# Reworking a minibinder against a UBC core domain

The surface covered by this binder ran from a helix of the target, a UBC core domain-containing protein, across the exposed face of its β-sheet and onto the neighboring loops. The 71-residue minibinder met it with two helices and the loop between them.

Target sequence: MTEFRTNPAAAASQPQPQRNQVTSRTTNLHPHQAYEMALKRINKELADLGRDPPSSCSAGPIGDDLFHWQATIMGPGDSPYSGGVFFLAIHFPTDYPFKPPKVNFTTRIYHPNINSNGSICLDILRDQWSPALTISKGMSCILCGV

Starting binder sequence: DSEEDERRFRFLLRQYKIVQRMYEEFQRRGGRFSKENPPAYYAGEPKSISEQLAQQLERYRRQMEKLLARR

Co-folded model of the target and the binder:
């Protein structure tokens, strides 16, 4: 993976909003309303993590900002990362879950899909993102993505 | 409100317990990674990992203390 993120699919999300004569219900939302919807989803994911957490990872807000999380992952026993502990930073966009979160390793790791800045080259974090995906499912994919 | 504070406290307690298990497992292994693959797969120095896990436990503890102080 190059240090430059060169995924054209992310750029191929042509911005319709720059010329939007008629707003859809989603694009008619005031920024405050969109932010409130994102908070509602993030709080739901927090509740789900608290109820049924993955056994090899932890994730949650760093402080009072629910849009910035830290995750901690212990490498699975059947992987080259067995016994390793990895820390990730997670940044939710204000239009979450319609856009993916930004997830970066903050622990140095030598992995073909992780660049020197800690950015992860996983399609589910870019062009294969879906609002049905969650941080819990994303961390499960990261744990398995060798 | 106090119901939301209780939910957040229980969430934090569960996250604390998960990280505490990671810390205990890491310490039980002597703070070691597999040395057969060190340059390609090392996450960092074992001592630094233990310090970061302890810092994360402390962060969760402080957040729980804030909720208790609010009542």
């Amino acid at each position: 993976m190059t240090e430059f993120r060169t995924n054209p699919a992310a750029a191929a999300s042509q911005p319709q909003p720059q010329r939007n004569q008629v707003t859809s219900r989603t694009t008619n939302l005031h920024p405050h309303q969109a932010y409130e919807m994102a908070l509602k989803r993030i709080n739901k994911e927090l509740a789900d993590l608290g109820r049924d957490p993955p056994s090899s990872c932890s994730a949650g807000p760093i402080g009072d900002d629910l849009f910035h999380w830290q995750a901690t992952i212990m490498g699975p026993g059947d992987s080259p990362y067995s016994g390793g502990v990895f820390f990730l930073a997670i940044h939710f966009p204000t239009d979450y879950p319609f856009k993916p979160p930004k997830v970066n390793f903050t622990t140095r790791i030598y992995h073909p899909n992780i660049n020197s800045n800690g950015s992860i080259c996983l399609d589910i974090l870019r062009d294969q993102w879906s609002p049905a995906l969650t941080i819990s499912k994303g961390m499960s994919c990261i744990l398995c993505g060798v | 409100d106090s119901e939301e504070d209780e939910r957040r406290f229980r969430f934090l307690l569960r996250q604390y317990k998960i990280v505490q298990r990671m810390y205990e497992e890491f310490q039980r292994r002597g703070g070691r990674f597999s040395k057969e693959n060190p340059p390609a797969y090392y996450a960092g120095e074992p001592k630094s990992i233990s310090e970061q896990l302890a810092q994360q436990l402390e962060r969760y503890r402080r957040q729980m203390e804030k909720l208790l102080a609010r009542r």

Every structure and binding outcome here came from computation, and nothing was measured. In each round, a script made one or more substitutions in the current lead, meaning the best design up to that point.

## Round 1: R59M

R59M, in the binder's second helix, left predicted binding about the same. Arg59 had rested against target Ile62 and hydrogen-bonded to target Gln70. Methionine kept the nonpolar contact and lost the bond, while binder Gln56 settled against Gln70. The arginine's hydrogen bond therefore seemed dispensable. The starting design remained the current lead.

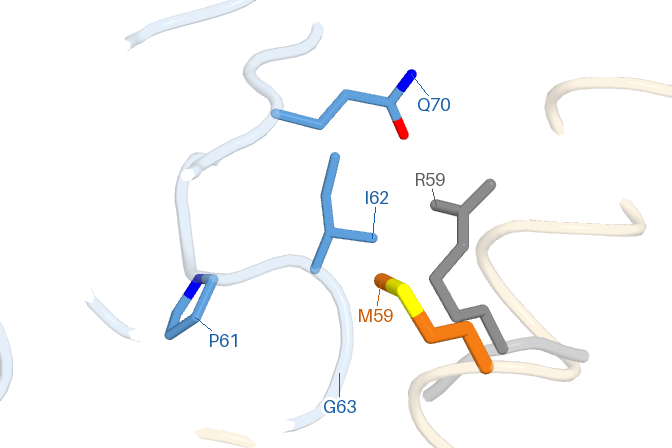
R59M near target Ile62 and Gln70, with the old side chain in gray, the new one in orange and target residues in blue. In every panel, a dashed line is a polar contact in that particular model; a bond that most other predictions lack is treated as absent in the text.

## Round 2: R14H

R14H, in the first helix, was computed to be neutral and was not kept. Arg14 had donated a hydrogen bond to the backbone of target Gly50, whereas the shorter histidine lay against target Pro53. A ring contact with proline may have offset the lost bond.

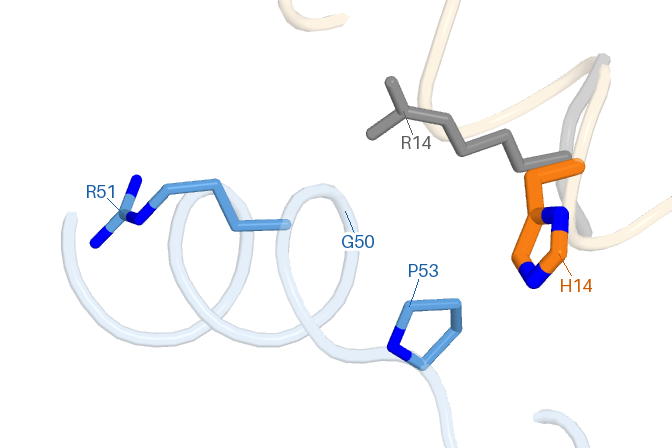
R14H beside target Gly50, Arg51 and Pro53.

## Round 3: F33E and P39F

The loop substitutions F33E and P39F made no real difference to predicted binding. Phe33 had covered target Gly83 and Gly84, and glutamate found no lasting partner there. Position 39 went the other way, gaining a contact with target His111 where proline had none that persisted. Binder Tyr41 also left target Tyr81, and binder Gln56 lost its bond to target Thr72. Gains and losses may have cancelled, and the pair was dropped.

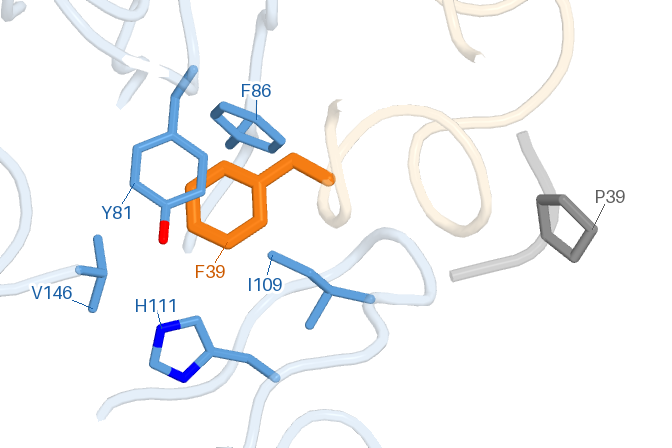
P39F near target Tyr81, Phe86 and His111, with the old binder laid onto the new pose.

## Round 4: M22R, A40S and R59D

Together, M22R, A40S and R59D were predicted to impair binding and were discarded. The variant could not be placed reliably, so only the old contacts offered clues. Met22, in the first helix, had nestled among target Ser56, Cys57, Thr72 and Met74, an uncharged patch that would plausibly resist arginine. However, loop residue Ala40 had grazed target Tyr110, and aspartate at 59 would struggle to match arginine's reach toward target Ile62 and Gln70. No single substitution could be blamed.

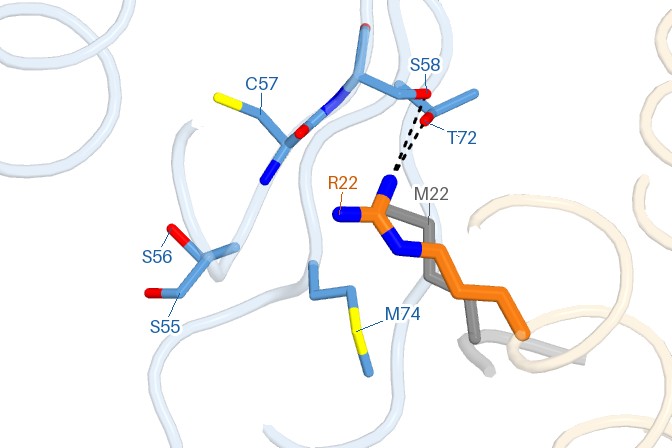
M22R among target Ser56, Cys57, Thr72 and Met74.

## Round 5: R29T

With R29T, near the end of the first helix, the modelled interface was about as good as before. Arg29 had leaned on target Gly83, while the shorter threonine made no persistent contact. That contact apparently contributed little, and the current lead stood.

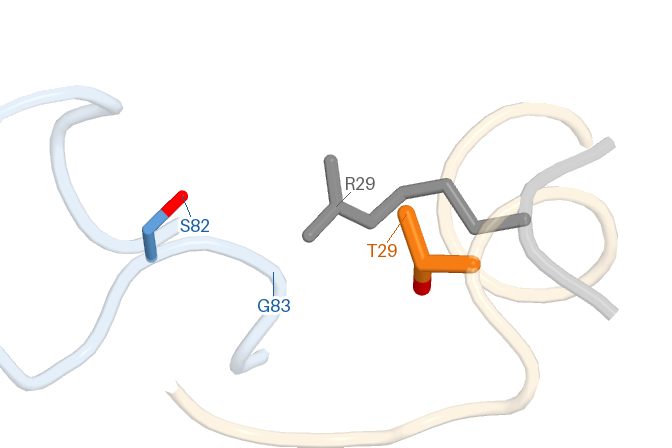
R29T next to target Ser82 and Gly83.

## Round 6: Q15E and Y42F

The combination of Q15E and Y42F was computed to be unfavorable, and no dependable binding arrangement emerged. Gln15, in the first helix, had hydrogen-bonded to target Ser58 and the backbone of Ala59. Glutamate swaps the amide's donor group for a negative charge, which could disrupt that pairing. Loop residue Tyr42 had only brushed target Ile109 and Tyr110, but its hydroxyl might also have mattered. Neither substitution went forward.

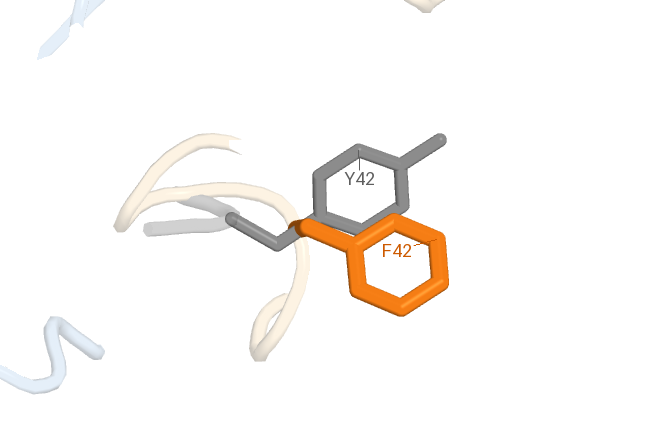
Y42F, with no target residue close enough to be drawn.

## Round 7: V19L, A43I and I49K

The modelled interface deteriorated with V19L, A43I and I49K, which were set aside. The variant's position on the target was uncertain. Previously, Val19 in the first helix had skimmed target Ser58, Ala43 in the loop had skimmed target Arg108, and Ile49 in the second helix had sat against target Val85. Putting lysine against that valine was one plausible cost, and crowding from the other, larger side chains was another.

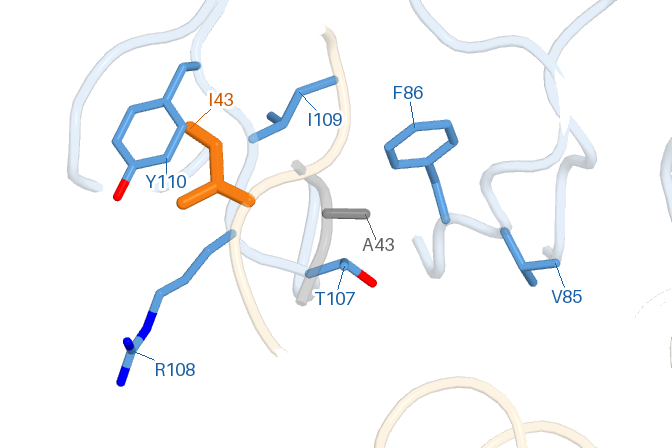
A43I near target Arg108, Ile109 and Tyr110, with the variant laid onto the earlier design's pose.

## Round 8: Y41F

Y41F, in the loop, was predicted to leave binding essentially unchanged. Tyrosine had touched target Pro80 and Tyr81, and phenylalanine retained only Tyr81. Binder Gln56 also lost its hydrogen bond to target Thr72. The hydroxyl seemed unnecessary in this loop arrangement, but removing it gained nothing, so tyrosine stayed.

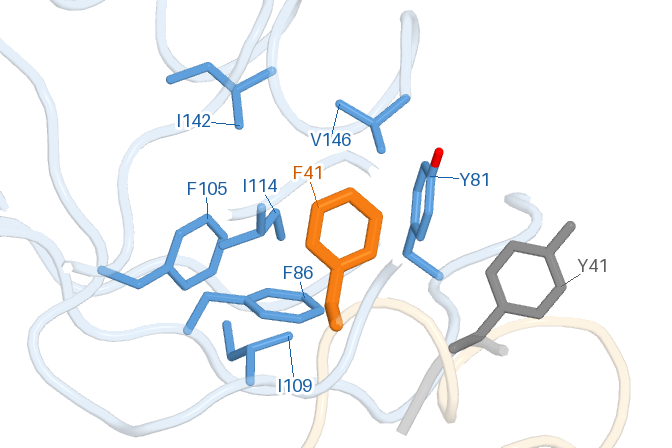
Y41F near target Tyr81, Phe86 and Ile109, with the old binder laid onto the new pose.

## Round 9: R32E

R32E, also in the loop, was predicted to improve binding greatly, and the variant became the current lead. Its direct contacts did not explain why: Arg32 had hardly reached target Gly83, and Glu32 had no stable target partner.

Elsewhere, binder Pro38 came against target Tyr81 and Gly84, and binder Gln56 gained a hydrogen bond to target Gln70. Binder Phe33 and Tyr41 left target Gly83 and Tyr81, respectively. Reversing the charge may have favored a different loop conformation or improved longer-range electrostatics.

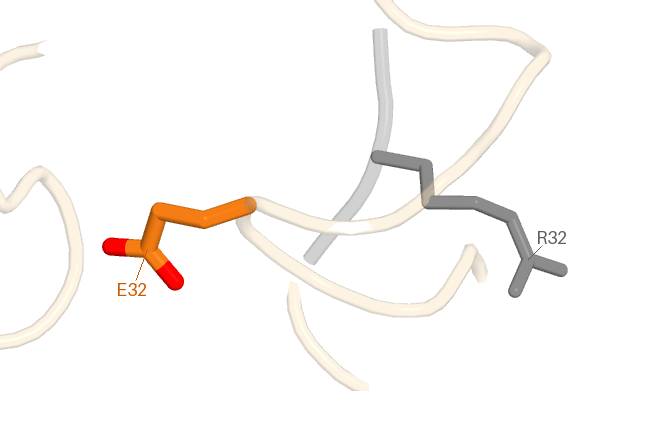
R32E, with the old binder laid onto the new pose and no target residue near enough to be drawn.

## Round 10: A40F

The loop substitution A40F was computed to be unfavorable and was not retained. In the current lead, Ala40 touched target Tyr81 and formed a backbone-to-backbone hydrogen bond with target Tyr110. Phenylalanine reached target Tyr81, Gly84 and Phe86, but the backbone bond disappeared and binder Tyr41 lost its own contact with Phe86. The bulky ring probably held the main chain away while competing with its neighbor.

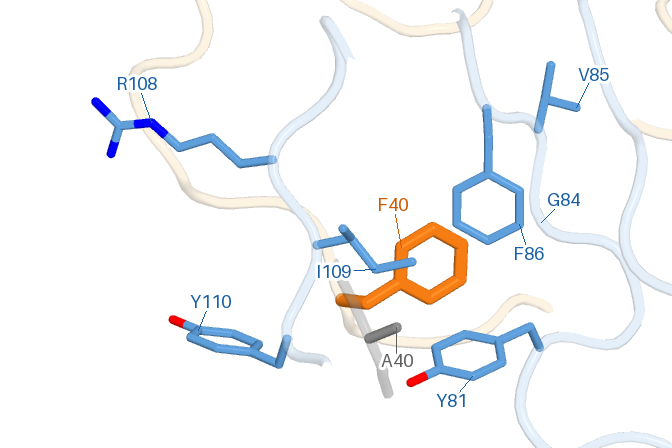
A40F among target Tyr81, Gly84, Phe86 and Tyr110.

## Round 11: Q15N, L53I and A54R

Q15N, L53I and A54R were jointly predicted to impair binding, so the current lead stayed. Asn15 kept glutamine's bond to target Ser58 but missed the Ala59 backbone. In the second helix, Leu53 had spanned target Val85 and Phe87, whereas isoleucine, which branches closer to the backbone, reached only Val85. Position 54 had no lasting target contact in either form.

Binder Ile18 and Pro38 also lost contacts. Gains in the loop, where Tyr41 engaged target Tyr81 and Tyr110 and Tyr42 met target Phe86, evidently did not compensate. The individual effects could not be separated.

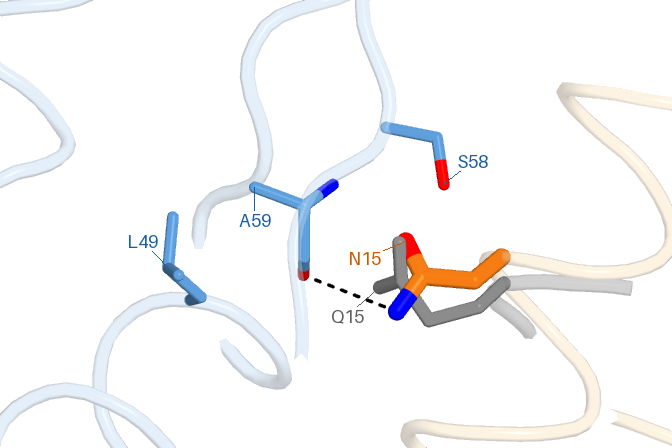
Q15N beside target Leu49, Ser58 and Ala59.

## Round 12: F11Y, R14A and Q15N

The modelled interface improved with F11Y, R14A and Q15N, and all three first-helix substitutions were carried forward. Phe11 had lain against target Leu46, Leu49 and Gly50, while Tyr11 bridged Leu46 and Pro61. Ala14 gave up arginine's contacts with target Gly50 but still touched Pro53. Asn15 rested on target Ser58 without glutamine's hydrogen bond to it, and kept the bond to the Ala59 backbone.

Binder Arg7 now met target Asn43 and Ala47, and binder Arg10 met Gly50, although binder Tyr60 lost its bond to Ser58. Smaller side chains at 14 and 15 may have let the helix settle differently. Since Q15N had also appeared in an unfavorable combination, its own contribution remained unclear.

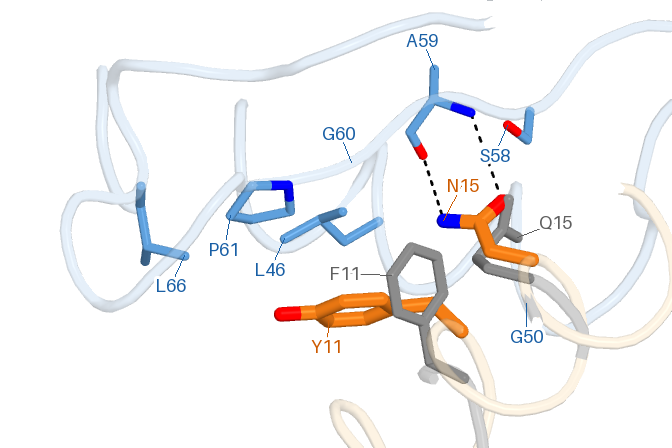
F11Y and Q15N near target Leu46, Ser58, Ala59 and Pro61.

## Round 13: R59M

On the updated lead, R59M was again computed to be neutral and was left out. Arginine's hydrogen bond to target Gln70 gave way to glancing contacts with target Pro61 and Gly63. Binder Arg21 gained a bond to the backbone of target Ser55, and binder Gln56 pressed against Gln70. Meanwhile, binder Arg7 left the target helix and binder Gln63 lost its bond to target Ile62. These exchanges appeared to balance.

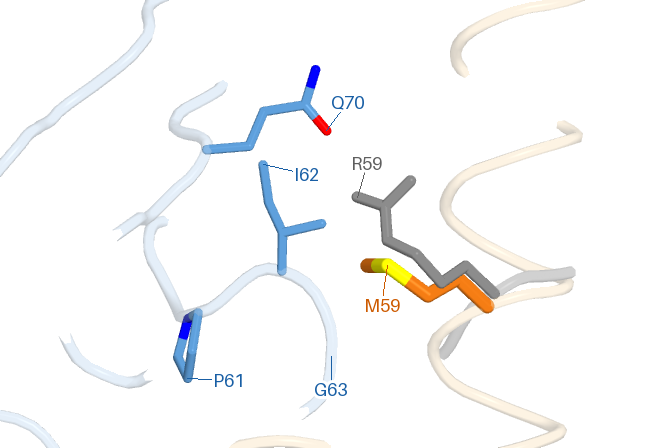
R59M alongside target Pro61, Gly63 and Gln70.

## Round 14: I18Y and R29L

I18Y and R29L, both in the first helix, were predicted to impair binding severely and were rejected. No trustworthy model of the complex resulted. Ile18 had fitted against target Pro54, Cys57 and Ser58, where a tyrosine ring may have been too large. Arg29 had touched target Gly83 and hydrogen-bonded to Ser82, a bond that a leucine side chain cannot make. The earlier tolerance of R29T pointed toward position 18, though that test involved another replacement in another background.

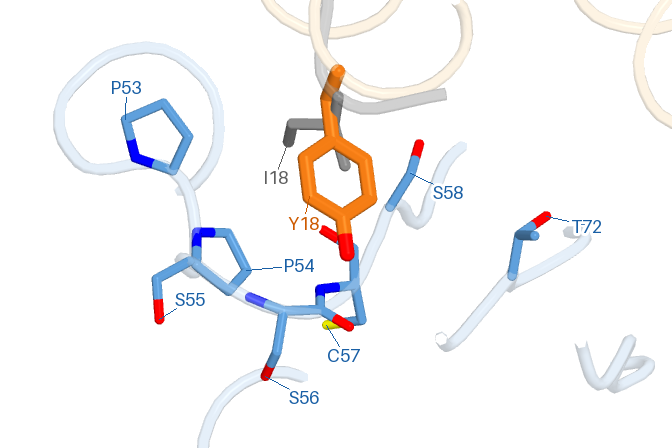
I18Y among target Pro54, Cys57 and Ser58.

## Round 15: Q56R

Predicted binding held level with Q56R, in the second helix, and the current lead was unchanged. Arginine preserved glutamine's hydrogen bonds to target Gln70 and Thr72, and its longer side chain lay along Gln70 and Phe87. Binder Arg7 lost touch with target Asn43. The added contact was apparently insufficient by itself.

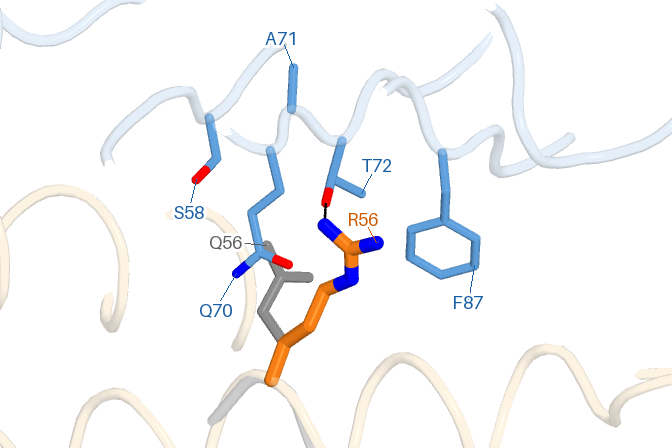
Q56R near target Gln70, Thr72 and Phe87.

## Round 16: G44Q and Q56R

Pairing G44Q with Q56R was computed to be favorable, and both were kept. Loop residue Gly44 had lacked a steady partner, whereas glutamine lay against target Arg108. Arg56 again held the bonds to target Gln70 and Thr72 and touched Phe87, now adding a bond to the Ala71 backbone. Binder Ala43 reached target Ile109, and binder Asn15 and Tyr60 both bonded to target Ser58, while Arg7 again left Asn43.

Because Q56R alone had been neutral, the gain appeared to require G44Q, perhaps through its new contact or a less flexible loop. Whether G44Q would have helped without Arg56 was not tested.

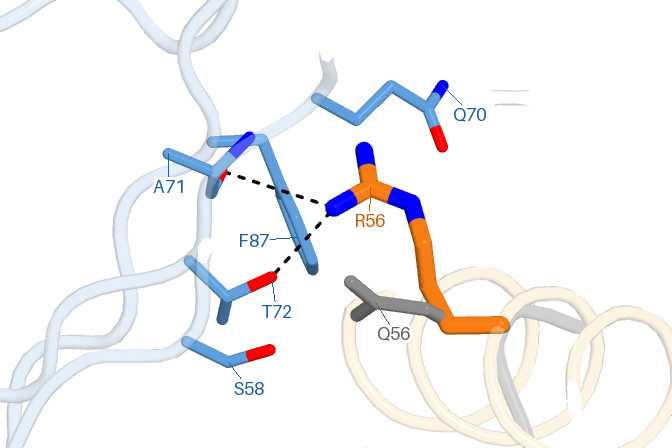
Q56R with target Gln70, Ala71, Thr72 and Phe87.

## The resulting design

The best design came from round 16 and carried F11Y, R14A, Q15N, R32E, G44Q and Q56R. Its predicted binding was far better than that of the start, and its interface was modelled with confidence.

Final binder sequence: DSEEDERRFRYLLANYKIVQRMYEEFQRRGGEFSKENPPAYYAQEPKSISEQLAQRLERYRRQMEKLLARR

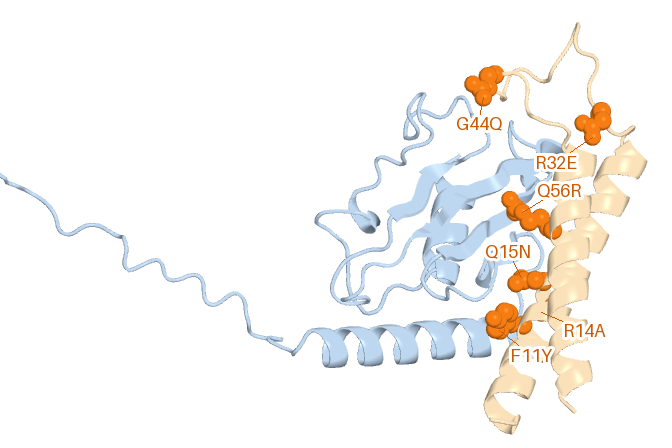
The whole final complex, with the target in pale blue, the binder in pale orange and side chains that differ from the start as orange spheres.

## What this target wants from a binder

Along the first helix, the predictions favored an aromatic residue at 11 against target Leu46 and Pro61, combined with a small residue at 14 and a neutral amide at 15 for target Ser58 and Ala59. Nonpolar Ile18 and Met22 covered the patch around target Cys57.

On the second helix, the favored design placed aliphatic Ile49 and Leu53 over target Val85 and Phe87. A long hydrogen-bonding side chain at 56 engaged target Gln70 and Thr72, while binder Tyr60 and Gln63 bonded to target Ser58 and the Ile62 backbone. Position 59 accepted arginine or methionine.

In the loop, the predictions favored glutamate at 32, alanine over phenylalanine at 40, and glutamine at 44 alongside Arg56. Binder Tyr41 and Tyr42 set their rings against target Phe86, and the backbones of binder Tyr41 and Ala43 paired with target Tyr110 and Arg108.

The clearest thing to avoid was a bulky ring at 40. Charge at 15, 22 or 49 and a large ring at 18 also accompanied poorer predicted binding, although each was tested only together with other substitutions.